Designing a nanobody against a DUF5069 domain-containing protein

How does a binder grip a helical surface where small, greasy side chains lie among charged ones? Alanine and valine offer no side-chain hydrogen bonds and must be matched by shape, while a nearby arginine or glutamate needs either water or a polar partner. This is the problem posed by our target, a DUF5069 domain-containing protein from Rubritalea.

Target sequence: MAENITFPRSSKDEIDELPYFLRMCHKIRLRAVGELHQDYHKNLGKVLDLYTCQLLKIEYASLVEAIVTQGLDDQGALDWAYENGVKPESPQKDWWCSFARNLGFRDHLSERLADRKKTAGLAHRNDICSFFDFMDAEEGR

Starting nanobody: QVQLQESGGGLVQAGGSLRLSCAASGSISRIYYAGWYRQAPGKQREFVAISLGDDTFYAGSVKGRFTISRDNAKNTVYLQMNSLEPEDTAVYYCNVVLNGQQYWGQGTQVTVSA

Co-folded model of the target and the binder:
Amino acid sequence: MAENITFPRSSKDEIDELPYFLRMCHKIRLRAVGELHQDYHKNLGKVLDLYTCQLLKIEYASLVEAIVTQGLDDQGALDWAYENGVKPESPQKDWWCSFARNLGFRDHLSERLADRKKTAGLAHRNDICSFFDFMDAEEGR
Amino acid sequence: QVQLQESGGGLVQAGGSLRLSCAASGSISRIYYAGWYRQAPGKQREFVAISLGDDTFYAGSVKGRFTISRDNAKNTVYLQMNSLEPEDTAVYYCNVVLNGQQYWGQGTQVTVSA
């Protein structure tokens, strides 16, 4: 029978027109109560988590501490990030969002995406062109 | 009701090491979040290291020098502090979050001499 796993919300979900931030915060909350599947543990604070923190000019560890100890919801976490880092603005925000949505497409991670698709039995899926697409497919979206 | 007891503080020369312990007792459910914080004289309390289950995260000022760990059988959280610097001088506090509530220890003094 399929595992009863709570997947993180989609990387494509947005708050203040930023993708991925909601997924990053959801992974933190799931981890804090022991509900994040172990496959997600080693990448906490890495890759898109890191890139999102770099955009916002915050440290991942500080975000974890704030979310867990203050019980921040999604808007509270974003408000905290803007207060403790920066609020990104156009056009740099637009460039970053395009980068994030297209991560794995004709870039430095393309070979890794192809390897991940192969390992997941998704090599035949030509509609999976980015890690956002890959994560949704892997999580049954 | 949860009670935390820190120990292991003291005086050490720069470059030295200390290991802090935080023993949790009382009506304890499973602890997923534990943290070490410090407060230097005249400064605000700041986090040093946090643990989410077996995953650990560190403040930039201590990364590579300090290691948080835990022994779940003993409900004890540790902070191994290596390559200590005078700037690490502070009262160190442990913190756990259980059922949305924070619990704090009394603190233990760490003093690093030049």

Residues are numbered sequentially along each chain, with no antibody scheme. All structures and binding outcomes here are computer predictions, not measurements.

The site centres on two largely helical stretches of the target, I28 to G34 and Y60 to G71. On the first, the binder's Y32 (CDR1) covers A32, V33 and G34. In CDR2, its L52 touches R31 and A32 and makes a backbone hydrogen bond to R31, and its D55 forms a salt bridge with that arginine.

On the second stretch, binder Y33 lies against V68 and T69, I50 against V64 and E65, and F57 against Y60 and A61. From the framework, Y37 hydrogen-bonds to target E65, and F47 covers A61, S62 and E65. In CDR3, V97 and Q102 meet target T69, with Q102 bonding to its backbone.

Each mutant is built on, and compared with, the best design so far, called the template. Substitutions are always in the binder.

Mutant 1. Y to H at position 32 comes with G to W at position 100, and the predicted affinity improves on the template. The smaller H32 covers target A32, V33 and G34, as tyrosine did. In CDR3, where glycine made no lasting contact, W100 reaches target R29, V33 and V68, although binder L52 loses its backbone hydrogen bond. A broad indole ring suits valines and the aliphatic stem of arginine, but this pair alone cannot assign the credit. Both substitutions enter the template.

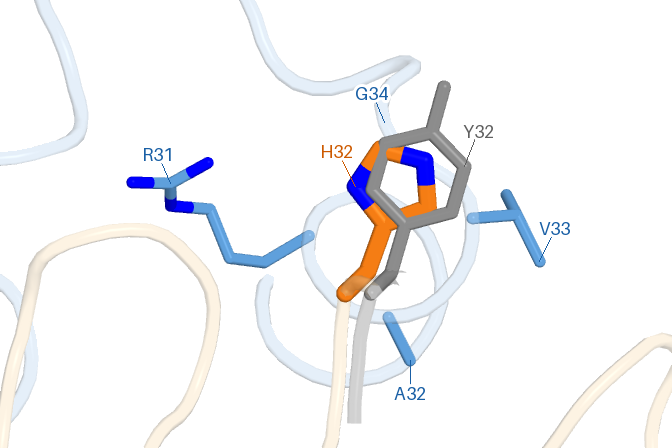
Y to H at position 32, with the old side chain in gray, the new one in orange, and target R31, A32, V33 and G34 in blue. Throughout, dashed lines are the polar contacts of just the one model drawn; the text goes by what most predictions agree on, which may be fewer bonds.

Mutant 2. Modeling suggests that, with D to S at position 55, the binder gains affinity. The salt bridge to target R31 disappears, and serine only grazes R31, H41 and L44, while binder L52 picks up target I28. A surface salt bridge may barely repay the cost of stripping water from its charges, and removing it may let CDR2 settle closer. S55 is carried forward.

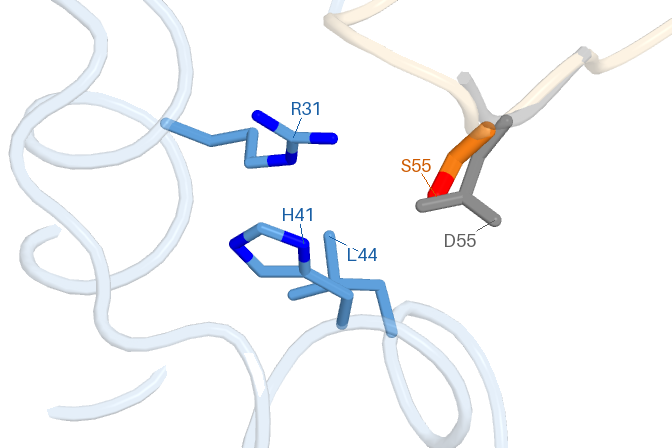
D to S at position 55, beside target R31, H41 and L44.

Mutant 3. For L to A at position 52 with F to S at position 57, predicted binding is much lower. Leucine lay against target I28, R31 and A32, and phenylalanine against Y60 and A61. The mutant cannot be placed reliably on the target. Shrinking both side chains presumably removes too much nonpolar surface from CDR2, though their shares are unknown. The template stands.

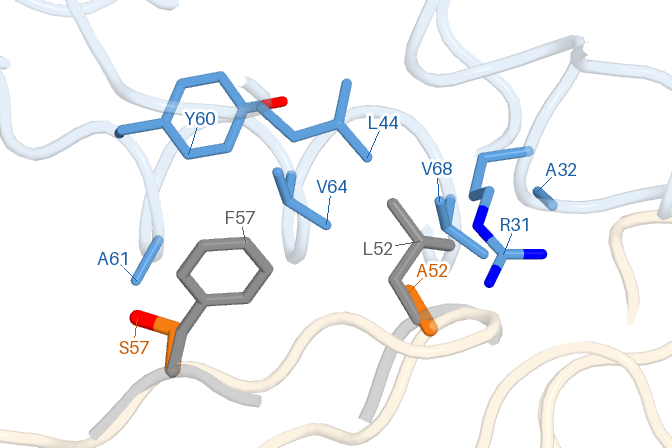
L to A at position 52 and F to S at position 57, overlaid on the template's pose near target R31, A32, Y60 and A61.

Mutant 4. F to I at position 57 and Q to K at position 102 bring a steep decline in predicted affinity, and neither is kept. No dependable binding geometry emerges. Isoleucine lacks the flat ring that met target Y60 and A61, and lysine puts a charge where an amide bonded to the backbone of target T69. Either could be responsible.

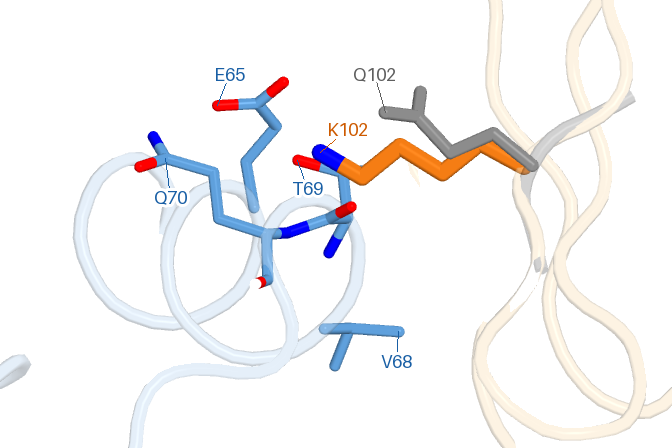
Q to K at position 102, overlaid on the template's pose near target E65, V68, T69 and Q70.

Mutant 5. With H to W at position 32, the model suggests that the binder loses much of its affinity. Tryptophan touches the same target A32, V33 and G34, and binder F57 even adds target L44, so the contacts do not explain the loss. Perhaps a double ring is too bulky for this spot. H32 stays.

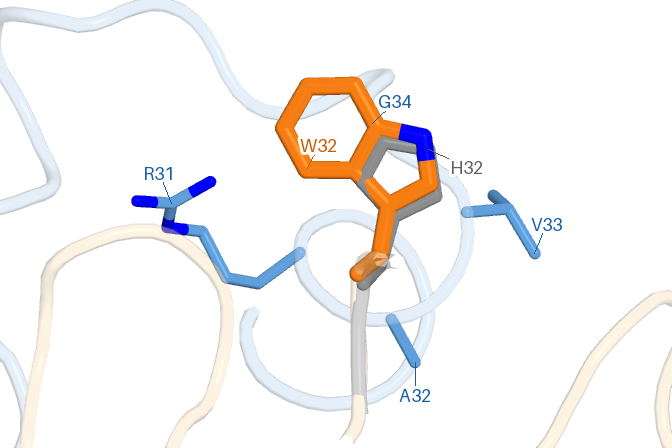
H to W at position 32, beside target R31, A32, V33 and G34.

Mutant 6. For D to N at position 54 with W to Y at position 100, computed binding is far weaker, and the position of the binder becomes uncertain. In the template, D54 of CDR2 only brushes target R31, while W100 spans R29, V33 and V68. Tyrosine may fit that patch less well, but the lost negative charge could also matter. Both substitutions are dropped.

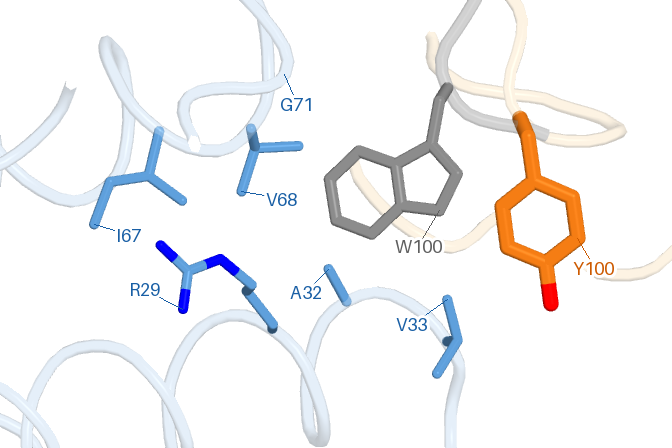
W to Y at position 100, overlaid on the template's pose near target R29, A32, V33 and V68.

Mutant 7. Y to G at position 33 causes a large drop in predicted affinity, leaving no trustworthy model of the complex. Glycine removes the ring that rested on target V68 and T69 and makes CDR1 more flexible. Since this substitution comes alone, we can infer that the tyrosine is an important support. It remains in the template.

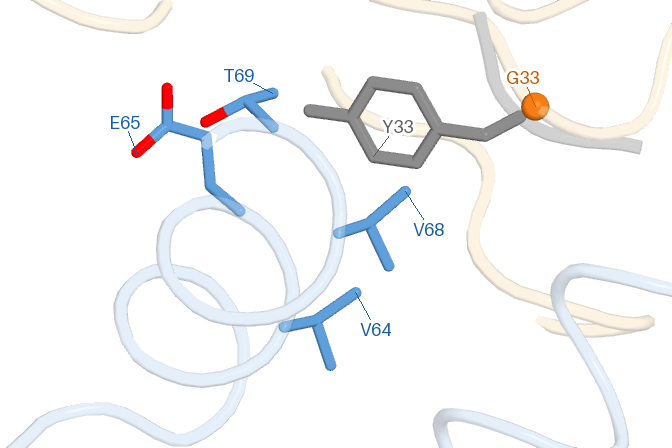
Y to G at position 33, overlaid on the template's pose near target V64, E65, V68 and T69.

Mutant 8. Modeling suggests that L to Q at position 52 costs the binder a great deal of affinity. The contacts of leucine with target I28, R31 and A32 give way to no well-defined arrangement. Glutamine is of similar size, so polarity is the likely difficulty: an amide buried against hydrocarbon gives up water and gets little back. Leucine is retained.

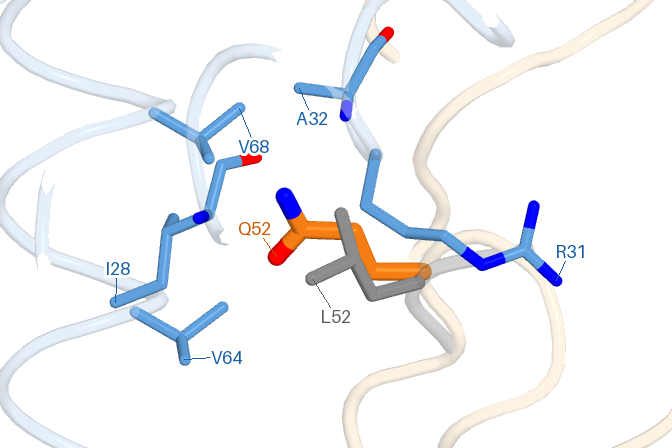
L to Q at position 52, overlaid on the template's pose near target I28, R31, A32 and V64.

Mutant 9. For H to Y at position 32 with W to G at position 100, predicted binding is lower. Residue 32 keeps its partners, but glycine leaves target R29, V33 and V68 without the indole. Binder L52 regains its backbone bond to target R31 and loses I28, and binder F57 adds target L44. Reversing the first pair of substitutions shows that it still helps alongside S55, so the template is unchanged.

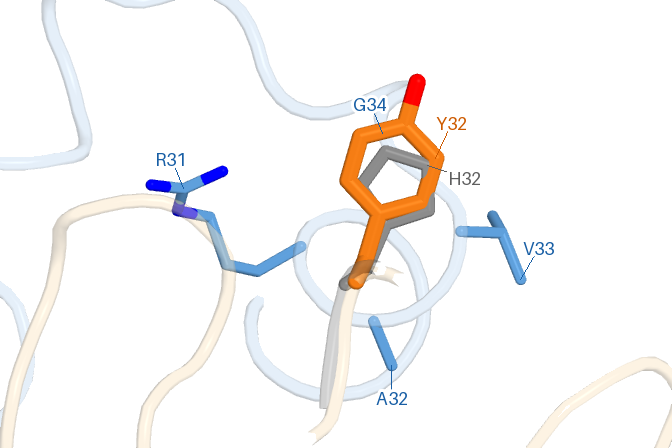
H to Y at position 32, beside target R31, A32, V33 and G34.

Mutant 10. R to I at position 30 and F to W at position 57 raise the predicted affinity. Residue 30, in CDR1, has no persistent target contact in either form, and W57 lies on target Y60 and A61, as phenylalanine did. Binder Y33 gains target V64 and W100 gains A32, while binder F47 leaves A61 and S62. The wider ring may cover its patch better, but an indirect effect of I30 is also possible. Both join the template.

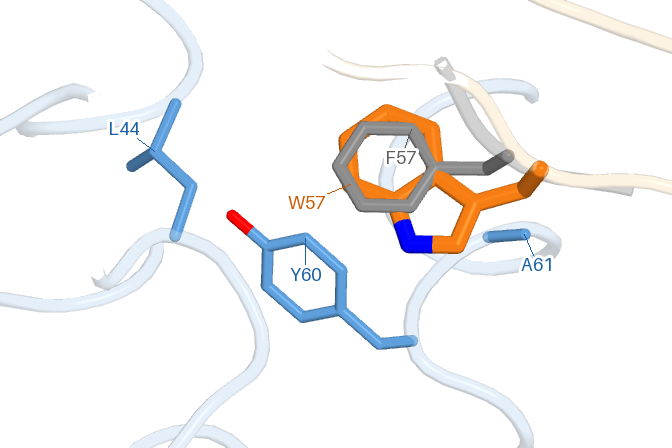
F to W at position 57, beside target L44, Y60 and A61.

Mutant 11. With W to G at position 100, modeling suggests that the binder loses affinity. The packing against target R29, A32, V33 and V68 vanishes. This isolates the tryptophan, which probably helps by bridging the two stretches of the site, and it stays. Removing the side chain altogether gives a milder loss than mutant 6, so that result is hard to blame simply on a smaller ring.

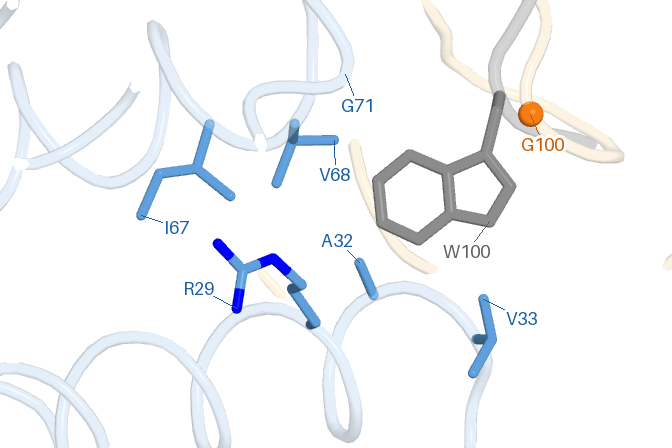
W to G at position 100, beside target R29, A32, V33 and V68.

Mutant 12. For Y to S at position 58, predicted binding is higher. Neither side chain at this CDR2 position holds a contact with the target. Elsewhere, binder F47 settles onto target A61, S62 and E65, and binder Y33 lets go of V64. The benefit appears indirect, perhaps through a small shift in how the framework sits. The template now includes S58.

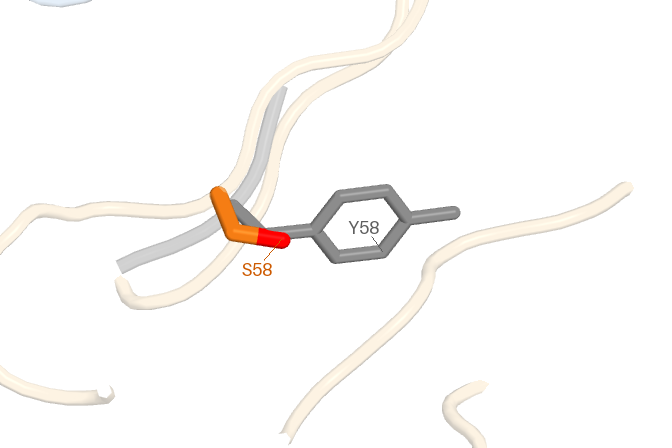
Y to S at position 58, with no target residue near enough to be drawn.

Mutant 13. I to L at position 50 and Q to L at position 102 produce a sharp decline in computed affinity. L50 keeps target A61, V64 and E65, while L102 still touches target T69 but cannot bond to its backbone. Binder Y33 shifts from target E65 toward A32 and V64, and binder F47 loses A61 and S62. The missing hydrogen bond and the altered branching at position 50 are both plausible causes. Neither substitution is adopted.

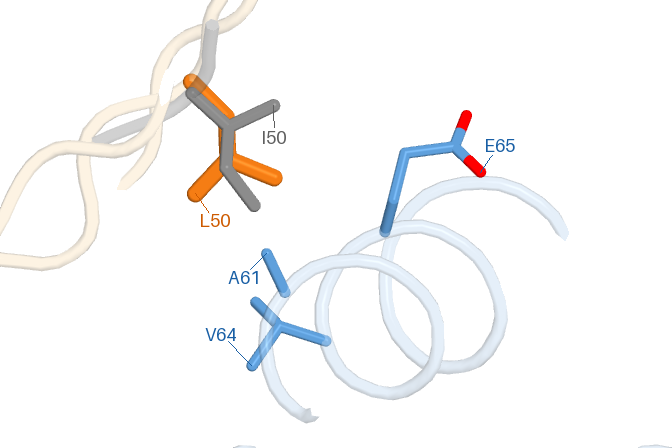
I to L at position 50, beside target A61, V64 and E65.

Mutant 14. Modeling suggests that, upon I to S at position 50 and L to P at position 52, affinity falls a long way, and it finds no convincing placement. Together, the original side chains covered target I28, R31, A32, A61, V64 and E65. Serine is small and polar, and proline constrains the backbone, so both the packing and the shape of CDR2 may suffer. We keep the template.

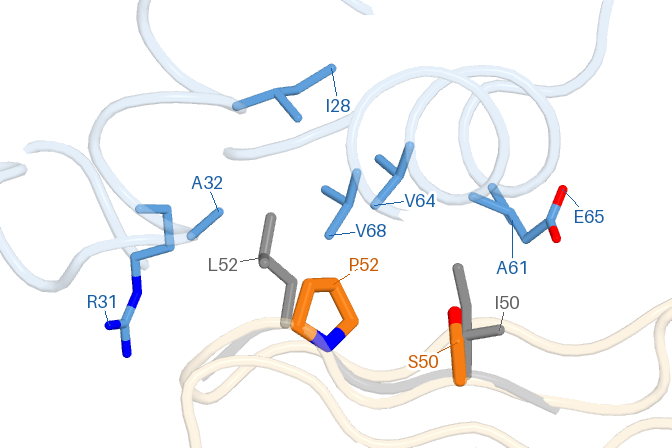
I to S at position 50 and L to P at position 52, overlaid on the template's pose near target I28, R31, A32, A61, V64 and E65.

Mutant 15. For W to H at position 57 with Q to H at position 102, expected binding is much lower, and the docking is unresolved. Histidine offers less nonpolar surface to target L44, Y60 and A61, which W57 now covers. At position 102, its rigid ring may miss the backbone of target T69. The effects cannot be separated, and both substitutions are discarded.

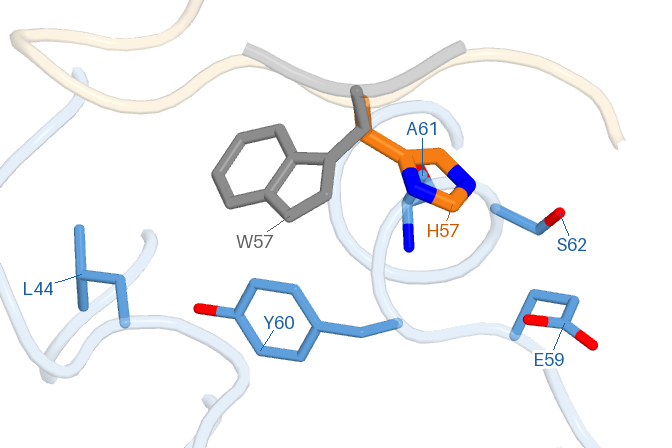
W to H at position 57, overlaid on the template's pose near target L44, Y60, A61 and S62.

Mutant 16. Y to P at position 33 and I to L at position 50 leave predicted affinity far below the template. Proline keeps target V68 but gives up E65 and T69, and L50 loses A61. The neighbouring binder H32 comes away from target A32, V33 and G34, suggesting a distorted CDR1. Target R31 gains hydrogen bonds from binder S55 and the L52 backbone, and V64 gains W57, apparently without compensating. The template is kept.

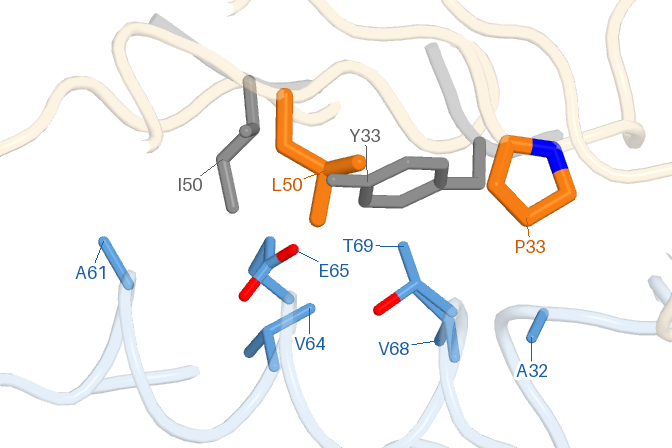
Y to P at position 33 and I to L at position 50, beside target A61, V64, E65, V68 and T69.

Mutant 17. With Y to Q at position 33, the model suggests a large loss of affinity and gives no reliable complex. Glutamine can form hydrogen bonds, but lacks the flat face that tyrosine presents to target E65, V68 and T69. Together with the glycine result, this points to a need for the ring. Y33 stays.

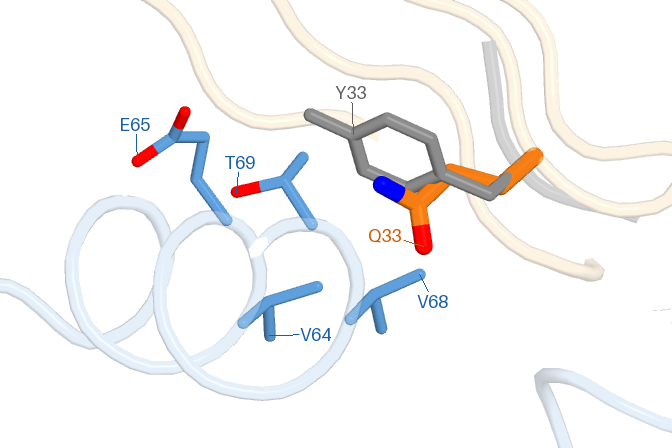
Y to Q at position 33, overlaid on the template's pose near target V64, E65, V68 and T69.

Mutant 18. For L to Y at position 52 with V to Y at position 97, predicted binding is lower. Y52 keeps target R31, A32 and V64 but trades I28 for Y60, and Y97 keeps target V68 but trades T69 for A32 and V33. Binder H32 gains a hydrogen bond to target R31, while binder Y33 slides from E65 and T69 toward A32 and V64, and F47 loses A61. The added bulk seems to displace existing packing. Neither tyrosine is carried forward.

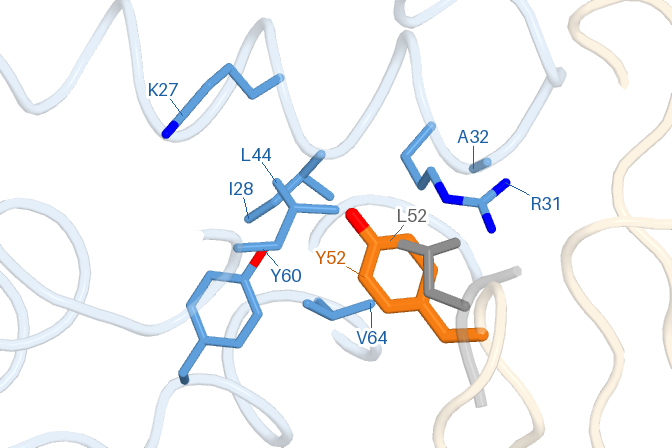
L to Y at position 52, beside target I28, R31, A32, Y60 and V64.

The best design overall is mutant 12, which differs from the start by I30, H32, S55, W57, S58 and W100. It is predicted to bind far better than the starting nanobody, and its interface is modelled with confidence.

Final nanobody: QVQLQESGGGLVQAGGSLRLSCAASGSISIIHYAGWYRQAPGKQREFVAISLGDSTWSAGSVKGRFTISRDNAKNTVYLQMNSLEPEDTAVYYCNVVLNWQQYWGQGTQVTVSA

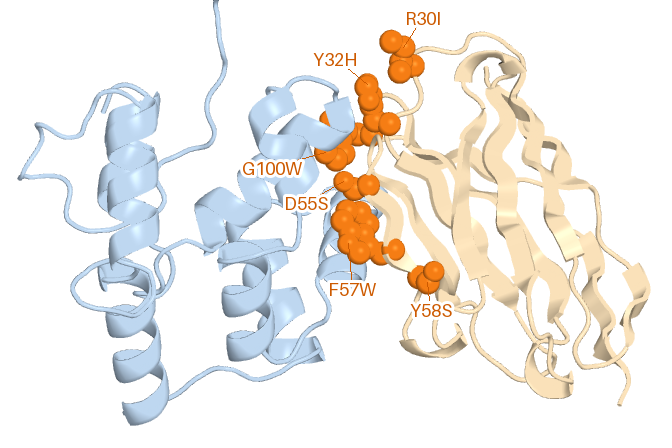
The whole final complex, with the target in pale blue, the binder in pale orange, and side chains that differ from the start as orange spheres.

What does this target want from a binder? The predictions favor well-fitted nonpolar packing across both helical stretches. Single substitutions give the firmest evidence: tyrosine at binder position 33 over target E65, V68 and T69; leucine at 52 against I28, R31, A32 and V64; and tryptophan at 100 across R29, A32, V33 and V68. At binder position 32, histidine is much preferred to tryptophan. Serine is favored over aspartate at 55, despite the lost salt bridge, and over tyrosine at 58, away from the interface.

Paired substitutions suggest, less firmly, a large aromatic at binder position 57 for target L44, Y60 and A61, isoleucine at 50, a compact valine at 97, and glutamine at 102 to bond with the backbone of target T69. Framework Y37 and F47 meet target E65 in both the starting and final models, but are never varied.

The predictions argue against removing the ring at 33, making 52 polar, adding a double ring at 32 or stripping the side chain from 100. Proline at 33 or 52 also appears risky. Extra hydrogen bonds to target R31 do not make up for disturbed packing in these models, so the fit around the target's alanines and valines should come first.